Mutations in a nanobody designed against PilZ

The target was the pilus assembly protein PilZ from Bacillaceae: MIKAGMELTLELDRENKRESFKAKIADYAENKIYITYPVGNESNQVIFLLKEEELFANFIDKDSGDAYLFRTKVLGQMKNKIPLLILFFPSEDRLMKIQRREFVRVKTALDASLKISGTYFPTVTKDISAGGCSIINRHTQIKKGELGEVLLVLPFSSKDYLYLTLPCRVVRNFEKSKMHLISLQFLNLSSQEQQQLTRFTFEKQLEYRKRGLGEIN

The starting nanobody, numbered sequentially along its chain, was: QVQLVESGGGLVQPGGSLRLSCAASGIGSSIDDAGWYRQAPGKQRELVARSSKDGTTEYADSVKGRFTISRDNDKSTVYLQMNSLKPEDTAVYYCNILLFFLSINFQYDSWGQGTQVTVSS

This is the structural model for those sequences.
Amino acid sequence: MIKAGMELTLELDRENKRESFKAKIADYAENKIYITYPVGNESNQVIFLLKEEELFANFIDKDSGDAYLFRTKVLGQMKNKIPLLILFFPSEDRLMKIQRREFVRVKTALDASLKISGTYFPTVTKDISAGGCSIINRHTQIKKGELGEVLLVLPFSSKDYLYLTLPCRVVRNFEKSKMHLISLQFLNLSSQEQQQLTRFTFEKQLEYRKRGLGEIN
Amino acid sequence: QVQLVESGGGLVQPGGSLRLSCAASGIGSSIDDAGWYRQAPGKQRELVARSSKDGTTEYADSVKGRFTISRDNDKSTVYLQMNSLKPEDTAVYYCNILLFFLSINFQYDSWGQGTQVTVSS
Repeated sequence: MIKAGMELTLELDRENKRESFKAKIADYAENKIYITYPVGNESNQVIFLLKEEELFANFIDKDSGDAYLFRTKVLGQMKNKIPLLILFFPSEDRLMKIQRREFVRVKTALDASLKISGTYFPTVTKDISAGGCSIINRHTQIKKGELGEVLLVLPFSSKDYLYLTLPCRVVRNFEKSKMHLISLQFLNLSSQEQQQLTRFTFEKQLEYRKRGLGEIN
Repeated sequence: QVQLVESGGGLVQPGGSLRLSCAASGIGSSIDDAGWYRQAPGKQRELVARSSKDGTTEYADSVKGRFTISRDNDKSTVYLQMNSLKPEDTAVYYCNILLFFLSINFQYDSWGQGTQVTVSS
């Protein structure tokens, strides 16, 4: 259930560039939501949306904690003490309820370096998500609960590289197939870092689906 | 909840044509990846064709040049045009739609119920 003062997150794909924005719900009526002008999650700058521009929106129901996602469009704008945008609010049956959210996780080998207590451990990931990764441990016994930083090298399909240095916690130390593995949880991710990791994991999933078809004629 | 409605299957003679449709109400132009899969009796489900948001298409070797995947984003519909059908194309055909939501780090991966295609003289 939406209420005035709630945060609304917008997601827009312009020319295959997906971006997210924050706004506040100022008011609502049947089939309409009135929001403040959206501010980019990375830029912190106001963005202007065009009339009839289609996008997705989501909000979190405070009582249940569930996310609600819906398709919307810009109906127009108005001024009521402050400038507002008017969005289409669909009927309840058009809301997609998401009760549990798990980070998309991909199996990929990324160059990495784990720093714990001033010591660096160069390594390779086994998998990654926006919430954490697992790495190969070839050096010392690293214990559950230890805090550190992990440097990750993310190669995008554009051949651009992204270097992330993320605070992390060791949440699992285990052995599989005679190989020692460590599961890391990322800590205190910025909205930008989470978005970058999410984009990377989605891109990898699409790449793997293409490889599944294109492997061996 | 996204609902997928498949149609266009049926019985056809060898060399004939069918057009399958998969209507995906509520998500139109936002589909990141769409595909058609098929499963013949006693066999595993296999990919037939897929289309990515950027316009890239891929086809199984057994259907290249005969089948064409396409989209109509305004109608939230994915199509499979099947020409020069052969008896070995007989299967249940399934639509699959993949949709990513960046702002909530969520993947929606949805399948249709399937439509029967039978190629028989």

All structures and changes in binding were computed, not measured.

Phe101Leu and Phe106Gly, both in CDR3, were predicted to impair recognition severely relative to the starting nanobody, the initial baseline. Phe101 had rested against target Phe56 and Leu69, and Phe106 against target Ile98. The variant had no reliable pose. Removing both rings probably cost hydrophobic contact, although their contributions could not be separated.

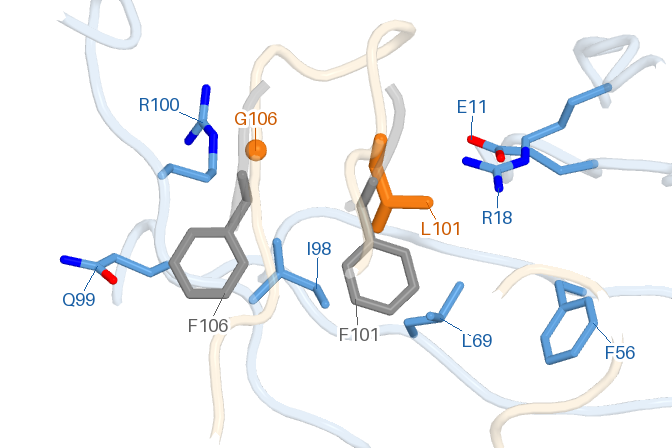
Phe101Leu and Phe106Gly near target Phe56, Leu69 and Ile98, with old side chains in gray, new ones in orange and target residues in blue. Here and below, any dashes link polar atoms that lie close in one sampled model; a bond that most other predictions lack is treated as absent in the text.

For Ser30Leu and Asp32Glu in CDR1 with Leu102Ala in CDR3, the computed effect on binding was strongly negative. Ser30 had touched target Phe56, and Asp32 had formed a salt bridge with target Arg18. Leu102 had lain against target Arg18, Gln195, Thr198 and Arg199, its backbone hydrogen-bonded to Glu11. No dependable complex emerged, perhaps partly because alanine fills so little of that space.

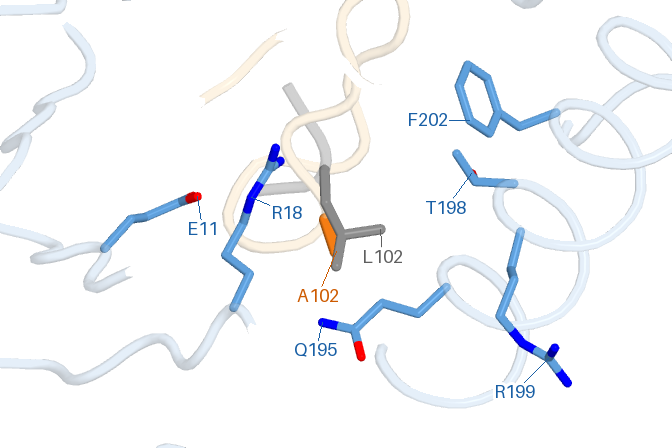
Leu102Ala near target Glu11, Arg18, Gln195, Thr198 and Arg199.

The design combining Ile27Asn, Glu58Arg and Leu98Pro performed far worse than the baseline in prediction. Ile27 in CDR1 had only grazed target Phe56 and Arg71, as Glu58 in CDR2 had target Arg209 and Lys210, while Leu98 in CDR3 had leaned on Arg209. The variant could not be placed with confidence. Arginine may have been repelled by this basic patch, or proline may have distorted CDR3.

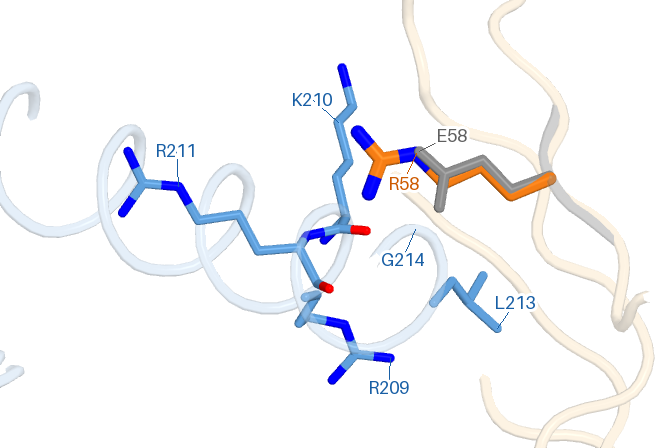
Glu58Arg near target Arg209 and Lys210, with the variant laid onto the earlier pose.

Applied to CDR3, Phe100Asp and Asn105Tyr were predicted to be highly detrimental. Phe100 had covered target Phe202 and Leu206 and made a backbone hydrogen bond to Arg18, and Asn105 had sat against target Phe103 and Thr198. With no credible pose to inspect, plausible causes were a charge on a hydrophobic surface and crowding by the tyrosine.

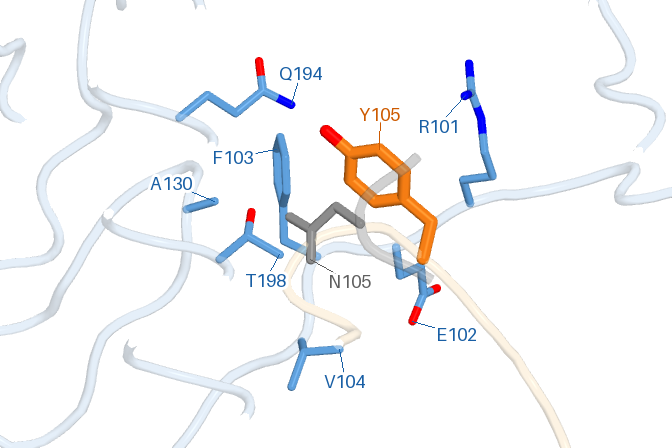
Asn105Tyr near target Phe103 and Thr198, with the variant laid onto the earlier pose.

Asp32Gly and Ile104Thr were expected to weaken the complex greatly. Glycine removed the carboxylate that had paired with target Arg18, whereas Ile104 in CDR3 had only brushed target Asn58 and Ile98. The binding mode became uncertain. The salt bridge was the more obvious loss, but neither mutation was tested alone.

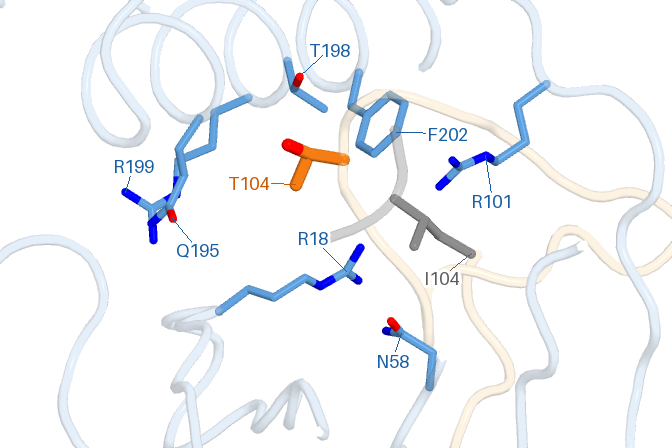
Ile104Thr with target Arg18, Asn58 and Thr198, the variant laid onto the earlier pose.

With Gly28Ile and Glu58Asn, recognition was predicted to improve. Gly28 in CDR1 had scarcely reached target Arg71, but isoleucine settled against target Leu69, Phe70 and Met96. Binder position 58 stayed peripheral, just touching target Lys210. The added hydrophobic contact may have outweighed the loss of the salt bridge between binder Asp33 and target Arg209. This design became the baseline.

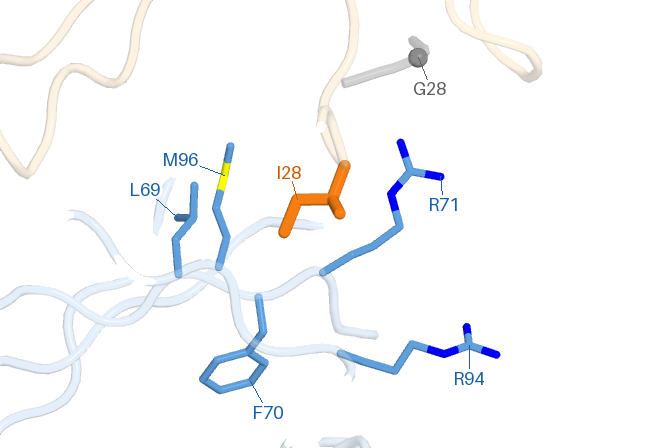
Gly28Ile near target Leu69, Phe70 and Met96, with the old binder laid onto the new pose.

The computed outcome of Arg50Tyr and Asn105Leu was strongly negative for binding. Arg50 in CDR2 had lain against target Arg209 despite their like charges, and Asn105 against target Phe103 and Thr198. Removing the charge might have seemed helpful, yet no reliable pose remained. As with tyrosine earlier, leucine may have been too bulky for position 105.

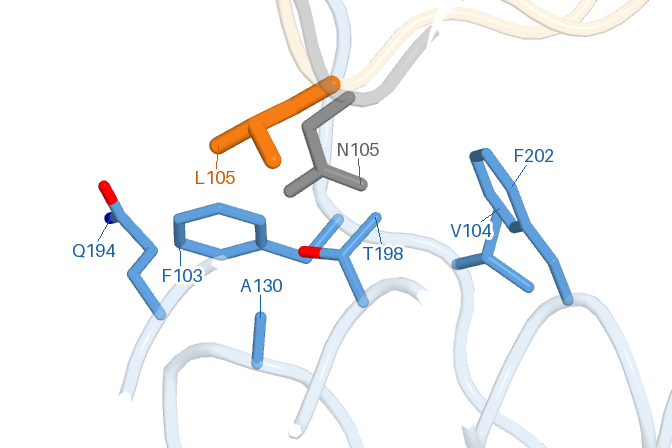
Asn105Leu near target Phe103, Gln194 and Thr198.

Against the target, the Asp32Ser and Asp33Glu variant was predicted to perform worse than the baseline. Ser32 made no steady contact in place of the salt bridge to target Arg18, while Glu33 touched target Leu206 as Asp33 had. Binder Leu98 also lost contact with target Arg209. The result suggested that Arg18 was better served by an acidic partner.

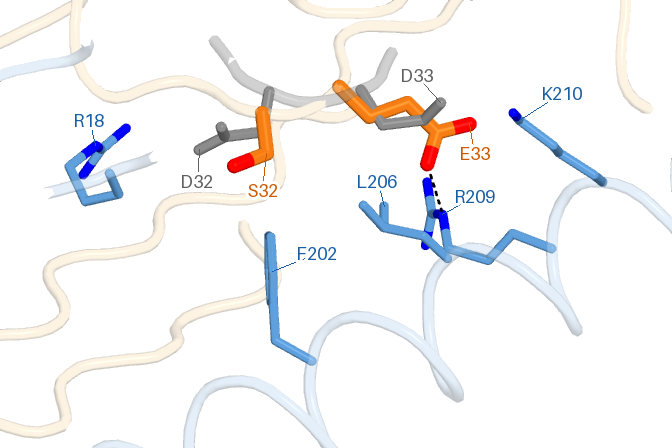
Asp32Ser and Asp33Glu near target Arg18, Leu206 and Arg209.

Together, Asp32Asn, Asp33Thr and Asp109Glu were predicted to be very harmful to binding. Asp32 had paired with target Arg18, Asp33 had contacted target Leu206, and Asp109 in CDR3 had formed a salt bridge with target Arg209. The variant found no convincing pose. Neutralizing acidic residues that faced a basic surface was a likely cause, although the longer side chain at 109 could have contributed.

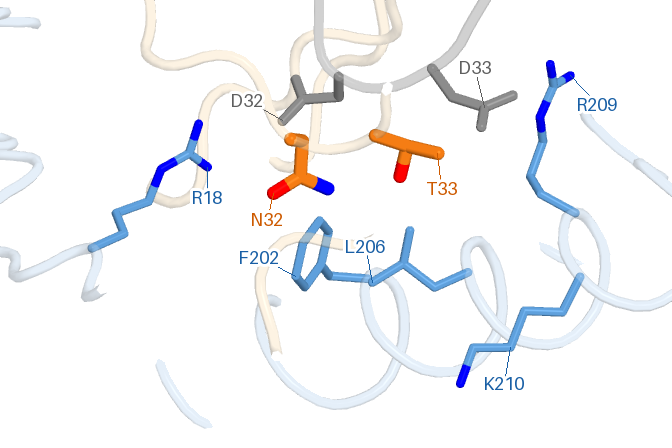
Asp32Asn and Asp33Thr near target Arg18, Leu206 and Arg209.

Phe100Tyr and Asn105Gly were expected to strengthen the complex. Tyr100 kept the backbone hydrogen bond to target Arg18 and the contact with Phe202, and its side chain now met Arg18 instead of Gln205. Gly105 only skimmed target Phe103, Gln194 and Thr198. Unlike the earlier aspartate, tyrosine preserved the aromatic ring, and glycine may have relieved crowding. Both mutations were carried forward.

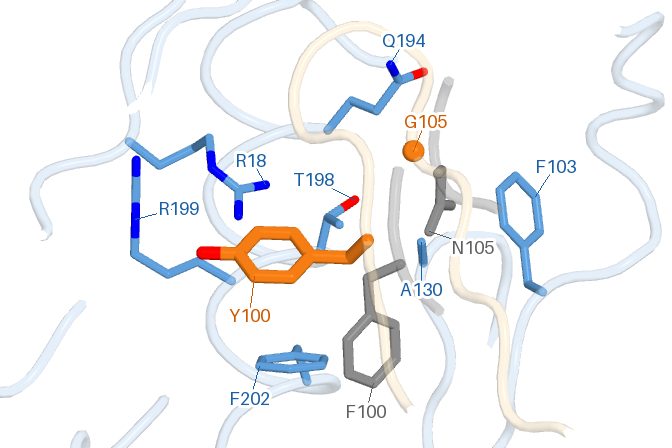
Phe100Tyr and Asn105Gly near target Arg18, Phe103, Thr198 and Phe202.

On introducing Ile28Met, Ser103Tyr and Ile104Tyr, predicted recognition deteriorated sharply. In this baseline, Ile28 touched target Phe56 and Ile104 touched target Asn58. Ser103 hydrogen-bonded to target Glu11 and Asn58, with a further backbone bond to Glu11. No trustworthy pose was obtained, possibly because adjacent tyrosines could not fit where a small hydroxyl side chain had engaged the target's strands.

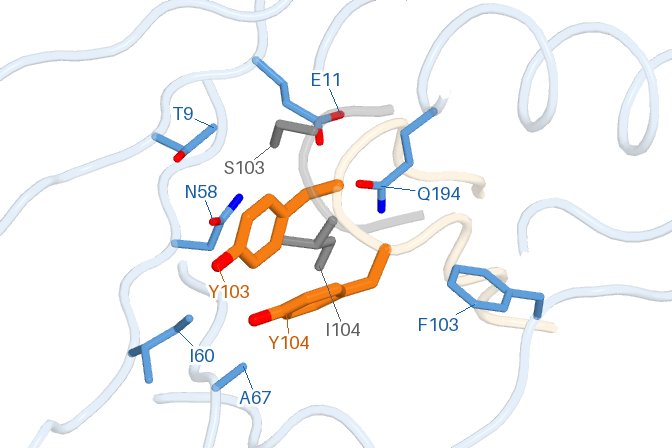
Ser103Tyr and Ile104Tyr near target Thr9, Glu11 and Asn58.

For Ile27His, Phe101Ile and Leu102Val, the calculation indicated a large loss of binding. His27 kept contact with target Arg94 but not Met96. Ile101 retained target Leu69 but lost Glu11 and Phe56. Val102 preserved the backbone bond to target Glu11 and the contact with Gln195, but no longer reached Arg18, Thr198 or Arg199. The smaller CDR3 side chains apparently left the interface underfilled.

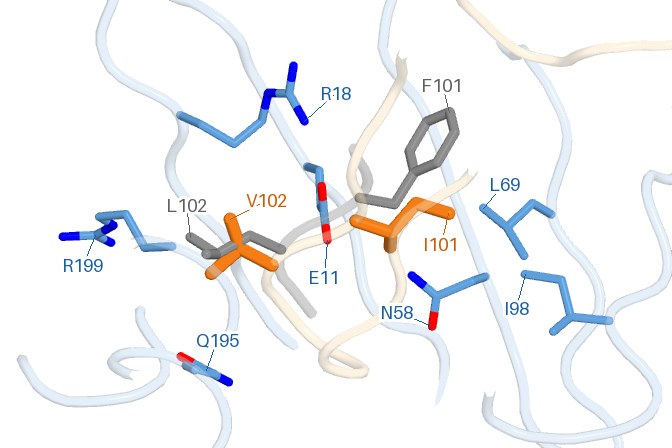
Phe101Ile and Leu102Val near target Glu11, Arg18, Leu69 and Gln195.

The variant carrying Ser29Phe, Leu98Ile and Leu102Ile was predicted to outperform the baseline. The pose shifted, and position 29 in CDR1, previously only close to target Arg71, now lay against target Glu11, Leu12, Asp13, Arg18 and Phe56. Binder Ile98 gave up the leucine's contacts with target Phe202, Gln205 and Leu206. Ile102 kept the backbone bond to target Glu11 and nestled against Glu11, Arg18 and Glu19, while binder Ile28 gained target Glu54, Leu55 and Arg71. Broader coverage of the strands plausibly explained the gain, though no mutation was isolated. This became the baseline.

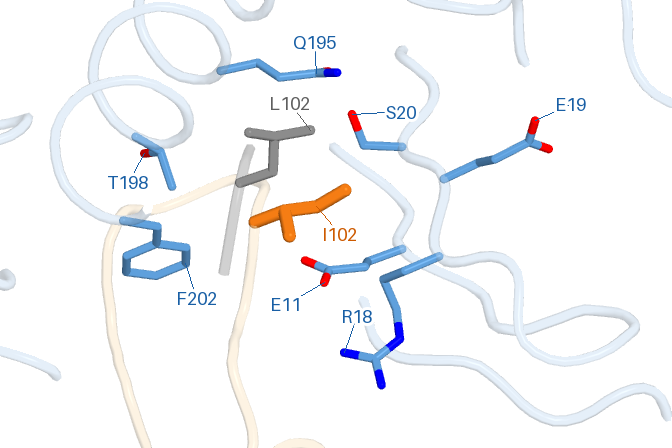
Leu102Ile near target Glu11, Arg18 and Glu19.

Applied to this binder, Ile28Leu, Ser103Asn and Ile104Tyr were predicted to be severely detrimental. Ile28 had contacted target Glu54, Leu55, Phe56 and Arg71, Ser103 had bonded to target Glu11 and Asn58, and Ile104 had rested on target Asn58, Ala67 and Leu69. The pose could not be established. Larger residues at 103 and 104 again seemed a poor fit, although the reshaped side chain at 28 may also have mattered.

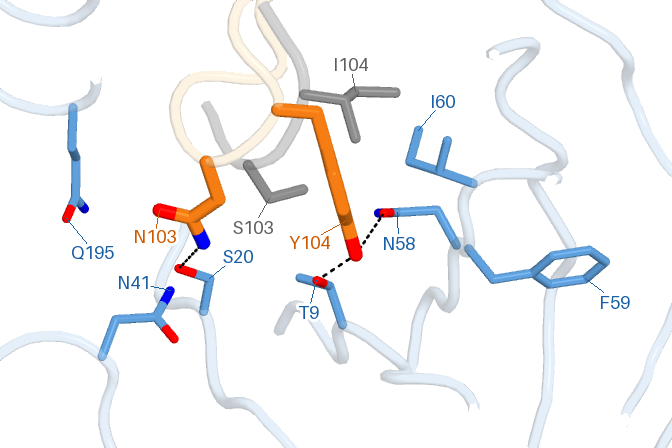
Ser103Asn and Ile104Tyr near target Thr9, Asn58 and Ile60.

Ile27Glu and Ser30Arg were expected to weaken the complex substantially. Glu27 reached target Arg94 and Met96, whereas isoleucine had hardly touched Arg71. Ser30 had hydrogen-bonded to target Asp13 and, through its backbone, to Asp13 and Arg18. Arg30 instead paired with target Glu11 and touched Phe56, but sat near the like-charged Arg18. The pose shifted and binder Ile28 and Phe29 lost contacts, so the new salt bridge apparently did not compensate for the disruption of CDR1.

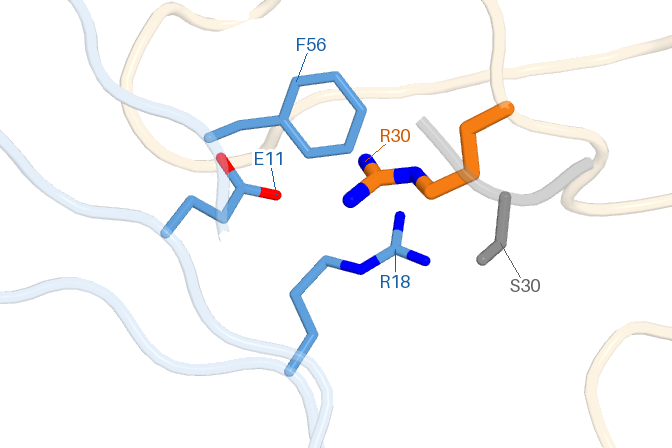
Ser30Arg near target Glu11, Arg18 and Phe56, with the old binder laid onto the new pose.

The best design carried Gly28Ile, Ser29Phe, Glu58Asn, Leu98Ile, Phe100Tyr, Leu102Ile and Asn105Gly. It was predicted to bind far better than the starting nanobody, with moderate confidence in the modelled interface.

Its sequence was: QVQLVESGGGLVQPGGSLRLSCAASGIIFSIDDAGWYRQAPGKQRELVARSSKDGTTNYADSVKGRFTISRDNDKSTVYLQMNSLKPEDTAVYYCNIILYFISIGFQYDSWGQGTQVTVSS

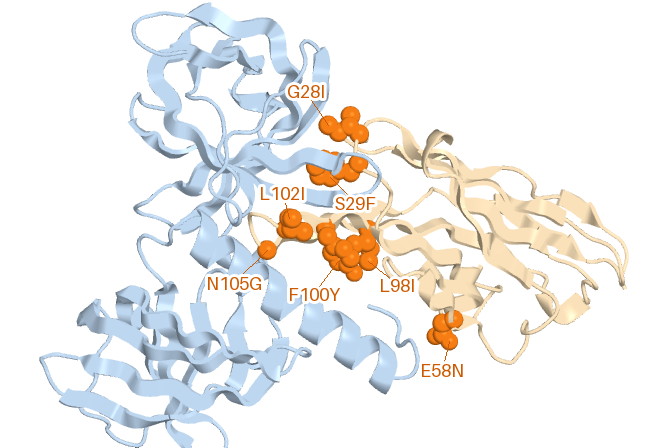
The final complex, with the target in pale blue, the binder in pale orange and side chains that differ from the start as orange spheres.

Overall, the predictions favored hydrophobic coverage of the target's strands, with Ile28 and Phe29 around target Phe56, Phe101 on Phe56 and Leu69, and Ile102 and Ile104 alongside. Aromatic residues also suited binder position 100, against target Phe202, and position 106, against target Met96 and Ile98. Serines at binder positions 30 and 103 supplied hydrogen bonds to target Asp13, Glu11 and Asn58, while glycine at 105 allowed backbone bonds to target Val104 and Thr198. Binder Asp32, Asp33 and Asp54 complemented target Arg18, Arg209 and Lys210, respectively.

Because mutations were always combined, these preferences remained inferences. The predictions argued against replacing Asp32, shrinking the side chains at binder positions 101, 102 or 106, adding bulk at 30 or 103 to 105, and placing a negative charge at 100.